# Refining a minibinder against a Cellvibrio protein

The surface covered by the binder was a largely hydrophobic stretch of helices, with aromatic side chains set among leucines and a few basic residues at its margins. It belonged to a protein annotated as trypsin from an unclassified Cellvibrio, possibly a single domain of it. Nothing was tested at the bench: all structures and effects on binding were computed.

Target sequence: MGISTRCYWLAFAMLAGFIGWIIYQADTGEKIRLFLLVESFPLGDKLGHLWLYGALAFLLNLSLKLRKYHFHYLSIYRGSLFVLVFAIAEELSQQFFVTRTLDAGDLIADAIGIAIAEFLLRRKPAQE

Starting binder, 63 residues: PLLFPFYLFLEVLADVHPEAAEGIVDPTLNFLERIVERAGGDPEALEFIRFMRRDIRRRLEAQ

Predicted complex (target, then binder):
């Protein structure tokens, strides 16, 4: 593992920990001040989903050295797939908590963020 | 303390994809600043956001 890869894993771990803390607070039914503040902005919840999951996918893909899975007629970065599966699982888990609601808009925002990360990584200059 | 993951990501973004960073850094920091202001306007948090903006812009300009 090179020094740059260690930096990517550190950044990923910090962001993943932050997201995990947010999810834990939401799942336990506590309305933390952060949720209320973000939701007070128009589309703030959706922008938060887009930004956080997009950033997570971006960092995970860099940490995995841009490795991909290849399916017959398409390919996807491994990090993007893992983050997408996590986002779907997290969204579906919300229906088990009375304090949270299932929202397809949240999942759409997550997917858009991941897609942006995928696009940027495919378009970045050749990296040595 | 809760701003640090954002700082790390923006640093990585600026290093890896500077053209995208030029379009993402300011909106991200503006949104974080608005959140901090609504949370009570902690001057240390706002100063850290100003530091992040200055540091990231300097990195982008050096490229």

The binder's first helix lay along target M14, F18, W51 and F58, and its second ran past target L120 and W51 toward F41. Each round made several replacements in the reference, the best design so far.

## Round 1

The replacements were L10→F, H17→A and G40→D. Binder L10 and G40 had grazed target W51 and R33, respectively, while H17 had rested on target L120 and K124 and hydrogen-bonded to the L120 backbone.

Predicted affinity was essentially unchanged, and the reference stayed. Binder F10 settled against target W51, A17 only brushed K124, and D40 remained marginal. Added aromatic packing may have offset the missing histidine, or neither mattered much.

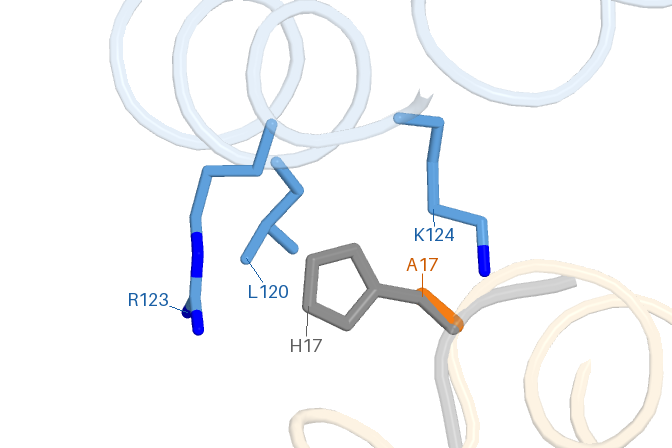
H17→A near target L120, R123 and K124, with the old side chain gray, the new one orange and target residues blue. These views use one predicted model apiece and draw its polar contacts as dashes; a bond that most other predictions lack is treated as absent in the text.

## Round 2

H17→E altered the binder's contact with target L120 and K124, and F31→M changed the ring lying against target F41.

The variant was predicted to bind worse. It had no reliable pose, so new contacts could not be read. Flexible methionine may have been a poor substitute for a flat ring, though the new negative charge could also have contributed.

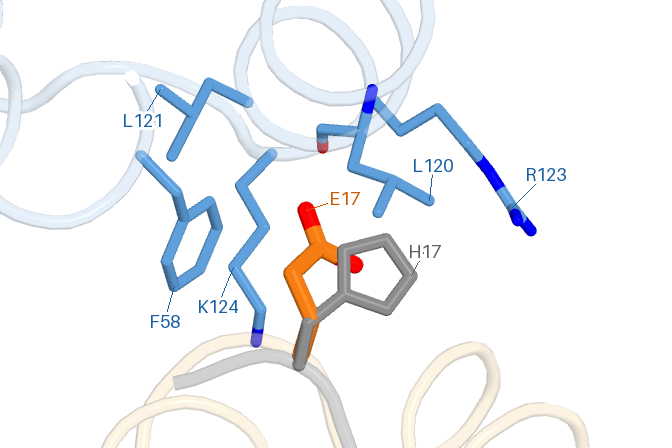
H17→E with target F58, L120, L121, R123 and K124.

## Round 3

This round combined F4→R, L8→V and F31→Y. Binder F4 had touched target M14, L8 had touched A11 and M14, and F31 had touched F41.

Predicted affinity decreased, and the binder could not be placed with confidence. A charge beside methionine, a β-branched residue in a helix and a hydroxyl near a nonpolar patch were all plausible burdens.

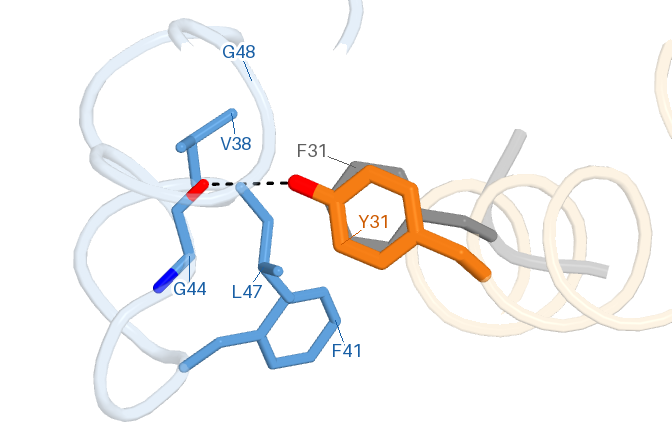
F31→Y with target V38, F41, G44, L47 and G48.

## Round 4

L10→F returned, with I35→L and A45→E. Binder L10 had skimmed target W51, I35 had leaned on target F41, and A45 had made no lasting contact.

The result was a large predicted gain, and this design became the reference. Binder F10 packed against target W51, L35 reached target L37 and V38 as well as F41, and E45 still had no steady partner. Since F10 had appeared in round 1 without net benefit, L35 was the likeliest contributor, though unproven. Leucine branches farther from the backbone than isoleucine, which may have suited both the helix and this hydrophobic patch.

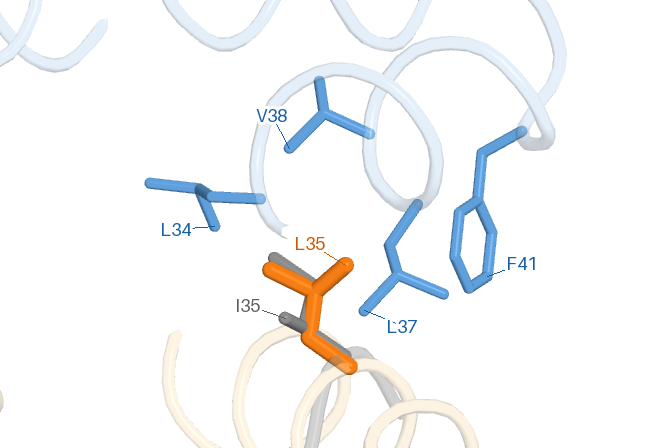
I35→L with target L34, L37, V38 and F41.

## Round 5

Next came L2→F, L8→M and V12→P. Binder L2 had covered target F18, L8 had met A11 and M14, and V12 had sat against Y8 and L59.

A large predicted loss followed. Binder F2 added target L34, M8 added target L10, and P12 kept the valine's partners, but binder P5 left target M14 and F6 left target F18. Proline lacks the amide hydrogen needed within a helix, so distortion of the first helix was a reasonable suspicion.

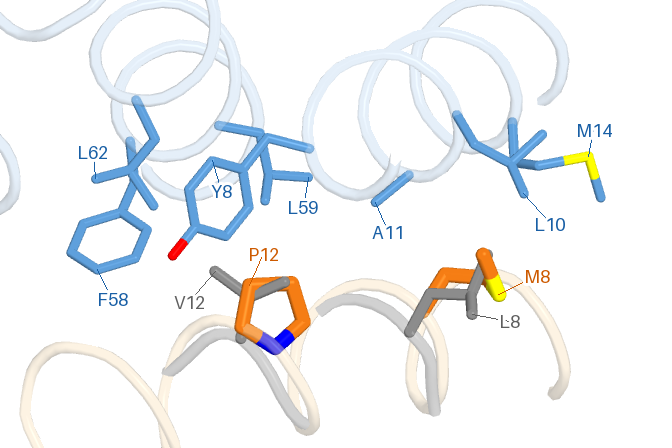
V12→P and L8→M with target Y8, L10, A11, M14, F58, L59 and L62.

## Round 6

L8→Q, L13→S and F31→Y changed binder residues that had packed against target A11 and M14, F58, and F41, respectively.

This design was predicted to bind far worse and yielded no trustworthy pose. Every replacement added a polar group at a hydrophobic contact. Burying such groups without hydrogen-bond partners is costly, which probably contributed.

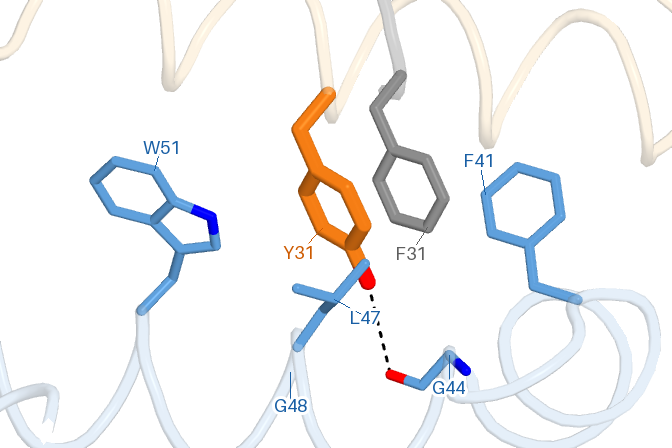
F31→Y with target F41, G44, L47, G48 and W51.

## Round 7

The pair tried was L2→P and D15→E. Binder L2 had lain on target F18, and D15 had made only glancing contact with target Y8.

Predicted affinity increased, and both replacements entered the reference. Binder P2 only skirted target F18, while the longer E15 reached target I3. Proline may have steadied the loop preceding the helix, and glutamate generally favors helices more than aspartate does. Their contributions could not be separated.

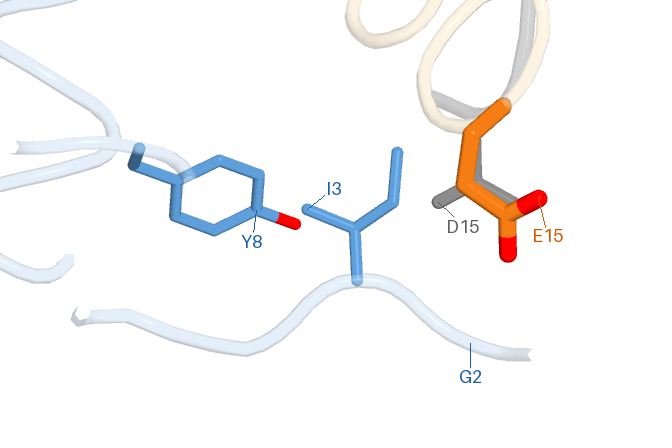
D15→E with target G2, I3 and Y8.

## Round 8

F6→L, F9→R and E15→Y were introduced together. Binder F6 had spanned target F18 and W51, F9 had nestled among W51, A55, F58 and L59, and E15 had touched I3.

The outcome was a predicted loss, with the binder in a different pose. Binder L6 now met target F86, and Y15 had no steady contact. Binder R9 formed salt bridges with target D27 and E90 and a hydrogen bond with S93, but lay near the like charge of R100. The original hydrophobic site probably could not accommodate arginine.

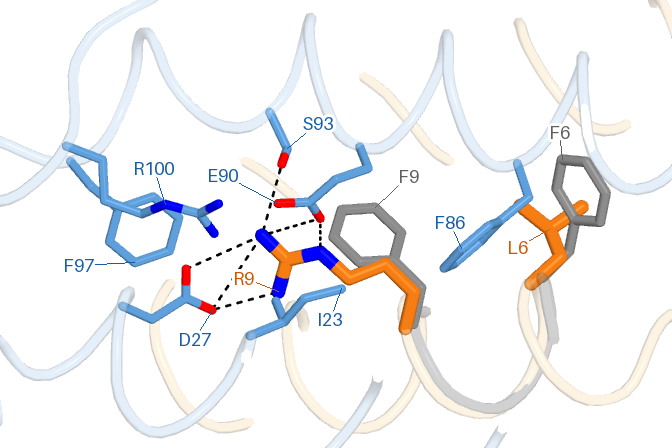
F9→R and F6→L, with the old binder laid onto the new pose, near target I23, D27, F86, E90, S93, F97 and R100.

## Round 9

The replacements were F6→Y, V16→I and H17→A. Binder F6 had contacted target F18 and W51, V16 had fitted among Y8, F58, L62 and K124, and H17 had engaged L120.

Predicted affinity decreased sharply, and no dependable pose emerged. Because A17 had been tolerated in round 1, suspicion fell more on the hydroxyl of Y6 or the added bulk of I16 in an enclosed site.

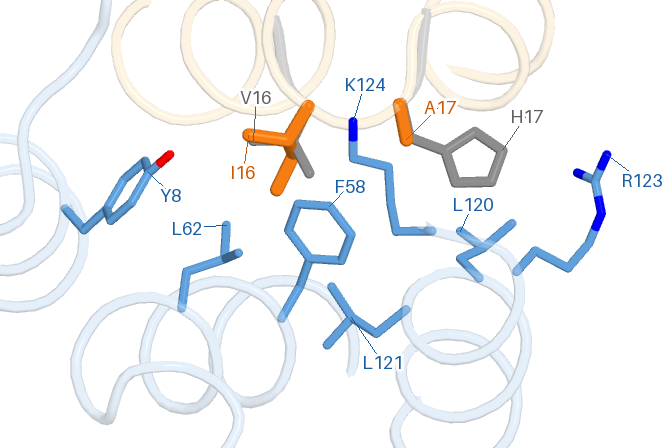
V16→I and H17→A, laid onto the earlier design's pose, with target Y8, F58, L62, L120, L121, R123 and K124.

## Round 10

Here F6→W accompanied V12→T and R38→V. Binder F6 had packed against target F18 and W51, and V12 against Y8 and L59. Binder R38 had lain on target F41 and hydrogen-bonded to S40.

The variant was predicted to bind much worse, and its placement was uncertain. Tryptophan may have been too large, threonine too polar, or valine too short and unfavorable in a helix.

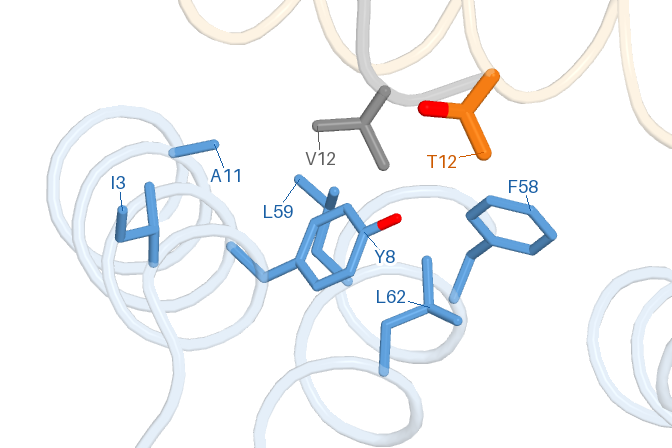
V12→T with target I3, Y8, A11, F58, L59 and L62.

## Round 11

This variant carried I24→L, T28→E and A39→T. Binder I24 had brushed target W51 and L120, T28 had packed against and hydrogen-bonded to W51, and A39 had grazed L37.

The predicted loss was large. Binder L24 lost steady contact, E28 retained the W51 interactions, and T39 met target L37 and hydrogen-bonded to R33, which also formed a salt bridge with binder E45. Meanwhile, binder R34, L35 and R38 lost contacts with target F41, V38 and S40, respectively. The new polar bonds apparently did not repay looser packing or a charge beside tryptophan.

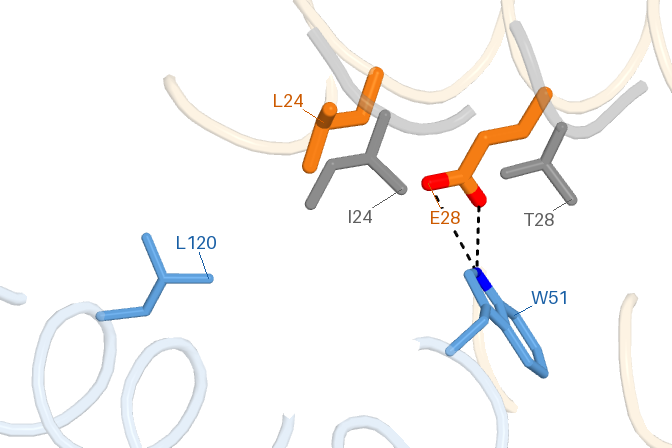
T28→E and I24→L with target W51 and L120.

## Round 12

L13→V, V16→A and R34→K each shortened a binder side chain. L13 had touched target F58, V16 had touched Y8, F58, L62 and K124, and R34 had touched F41.

Predicted affinity decreased. Binder V13 and K34 kept their partners, but A16 lost target F58 and scarcely reached the others. An underfilled pocket at position 16 was the simplest inference.

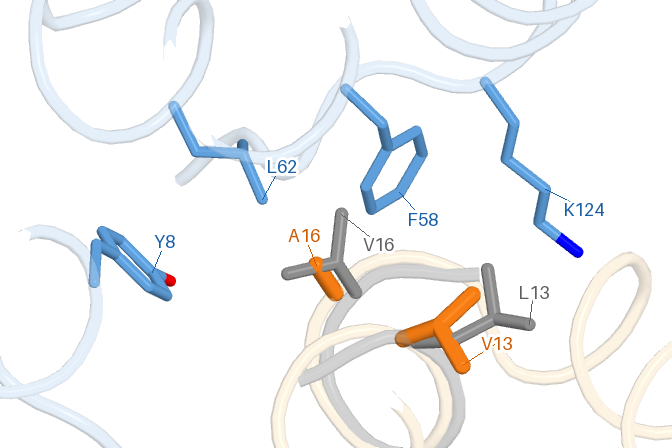
V16→A and L13→V with target Y8, F58, L62 and K124.

## Round 13

L13→V was tried again, with I24→S and F31→I. Binder L13 had rested on target F58, I24 had lightly touched W51 and L120, and F31 had met F41.

The design was predicted to bind far worse, with no convincing pose. As V13 had kept its contact in round 12, removal of the ring at 31 or of hydrophobic bulk at 24 seemed more suspect.

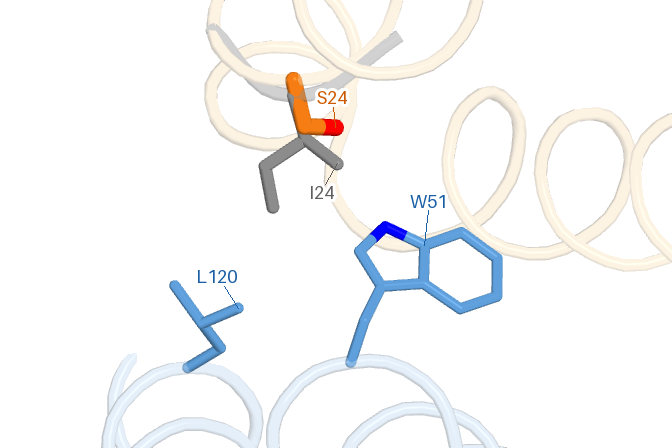
I24→S, laid onto the earlier design's pose, with target W51 and L120.

## Round 14

The round joined F6→I, F9→W and E11→A. Binder F6 had bridged target F18 and W51, F9 had contacted W51, A55, F58 and L59, and E11 had barely reached I3.

Predicted affinity decreased steeply. Binder I6 lost target W51 and only grazed F18, W9 lost target F58, and A11 remained peripheral. Phenylalanine's shape seemed to matter here beyond its hydrophobicity.

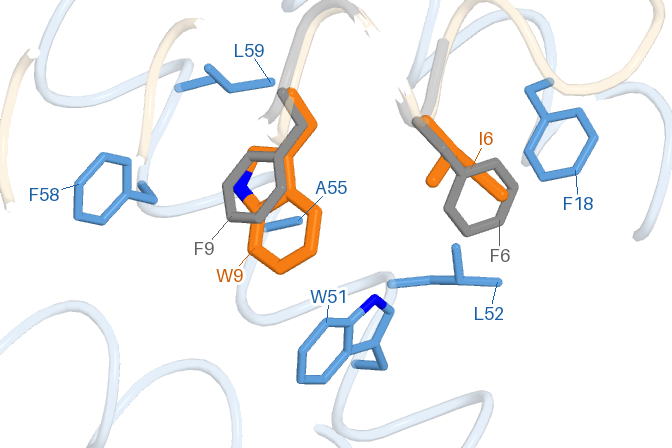
F9→W and F6→I with target F18, W51, L52, A55, F58 and L59.

## Round 15

L8→M, L13→F and E19→D were combined. Binder L8 had packed against target A11 and M14, and L13 against F58, while E19 had no regular partner.

Predicted affinity held about level, so the reference was retained. Binder M8 additionally reached target L10, F13 reached L120, and D19 met P125. However, binder P5, F10 and A20 slipped from target F18, W51 and L120, respectively, suggesting that packing had merely been redistributed.

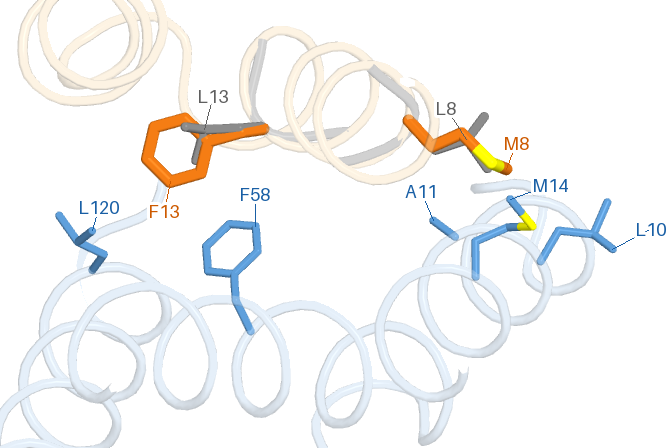
L8→M and L13→F with target L10, A11, M14, F58 and L120.

## Round 16

The replacements were L8→A, R38→H and A39→Q. Binder L8 had contacted target A11 and M14, R38 had engaged S40 and F41, and A39 had skimmed L37.

The variant was predicted to bind better and became the reference. Binder A8 kept only target A11, H38 just brushed R33 and L37, and Q39 lay against R33. Binder F31 gained target L34 and L37, although F10 left W51 and P5 left L15 and F18. The second helix may have seated more favorably, but the contacts did not single out a cause.

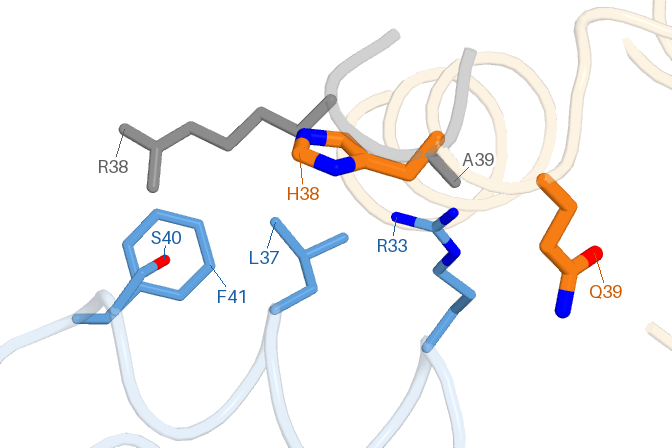
R38→H and A39→Q with target R33, L37, S40 and F41.

## What the target wants from a binder

The round 16 design was the best overall, with a confidently modelled interface and a large predicted gain over the start. It carried L2→P, L8→A, L10→F, D15→E, I35→L, R38→H, A39→Q and A45→E.

Final binder: PPLFPFYAFFEVLAEVHPEAAEGIVDPTLNFLERLVEHQGGDPEELEFIRFMRRDIRRRLEAQ

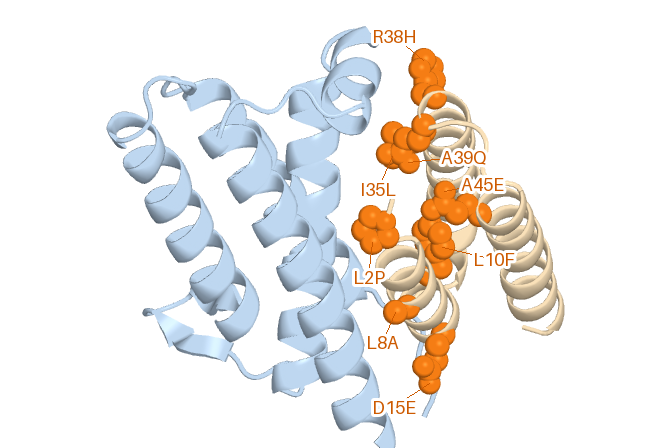
The final complex, with the target pale blue, the binder pale orange and side chains that differ from the start as orange spheres.

Because replacements came in groups, preferences at single positions remained inferences. On the binder's first helix, the predictions favored phenylalanines at 6 and 9, facing target F18, W51 and F58, and valines at 12 and 16, beside target Y8, L59 and L62. Position 13 suited leucine or phenylalanine against target F58, whereas alanine sufficed at 8.

On the second helix, they favored threonine at 28, hydrogen-bonded to target W51, and phenylalanine at 31 with leucine at 35, together covering target L34, L37, V38 and F41. Every variant that replaced binder F31 lacked a reliable pose. Polar residues were accommodated at the margin, at binder positions 38 and 39.

The predictions argued against charges or hydroxyls at the central hydrophobic contacts, proline in the middle of the first helix, and resizing the closely fitted residues at 6, 9 and 16.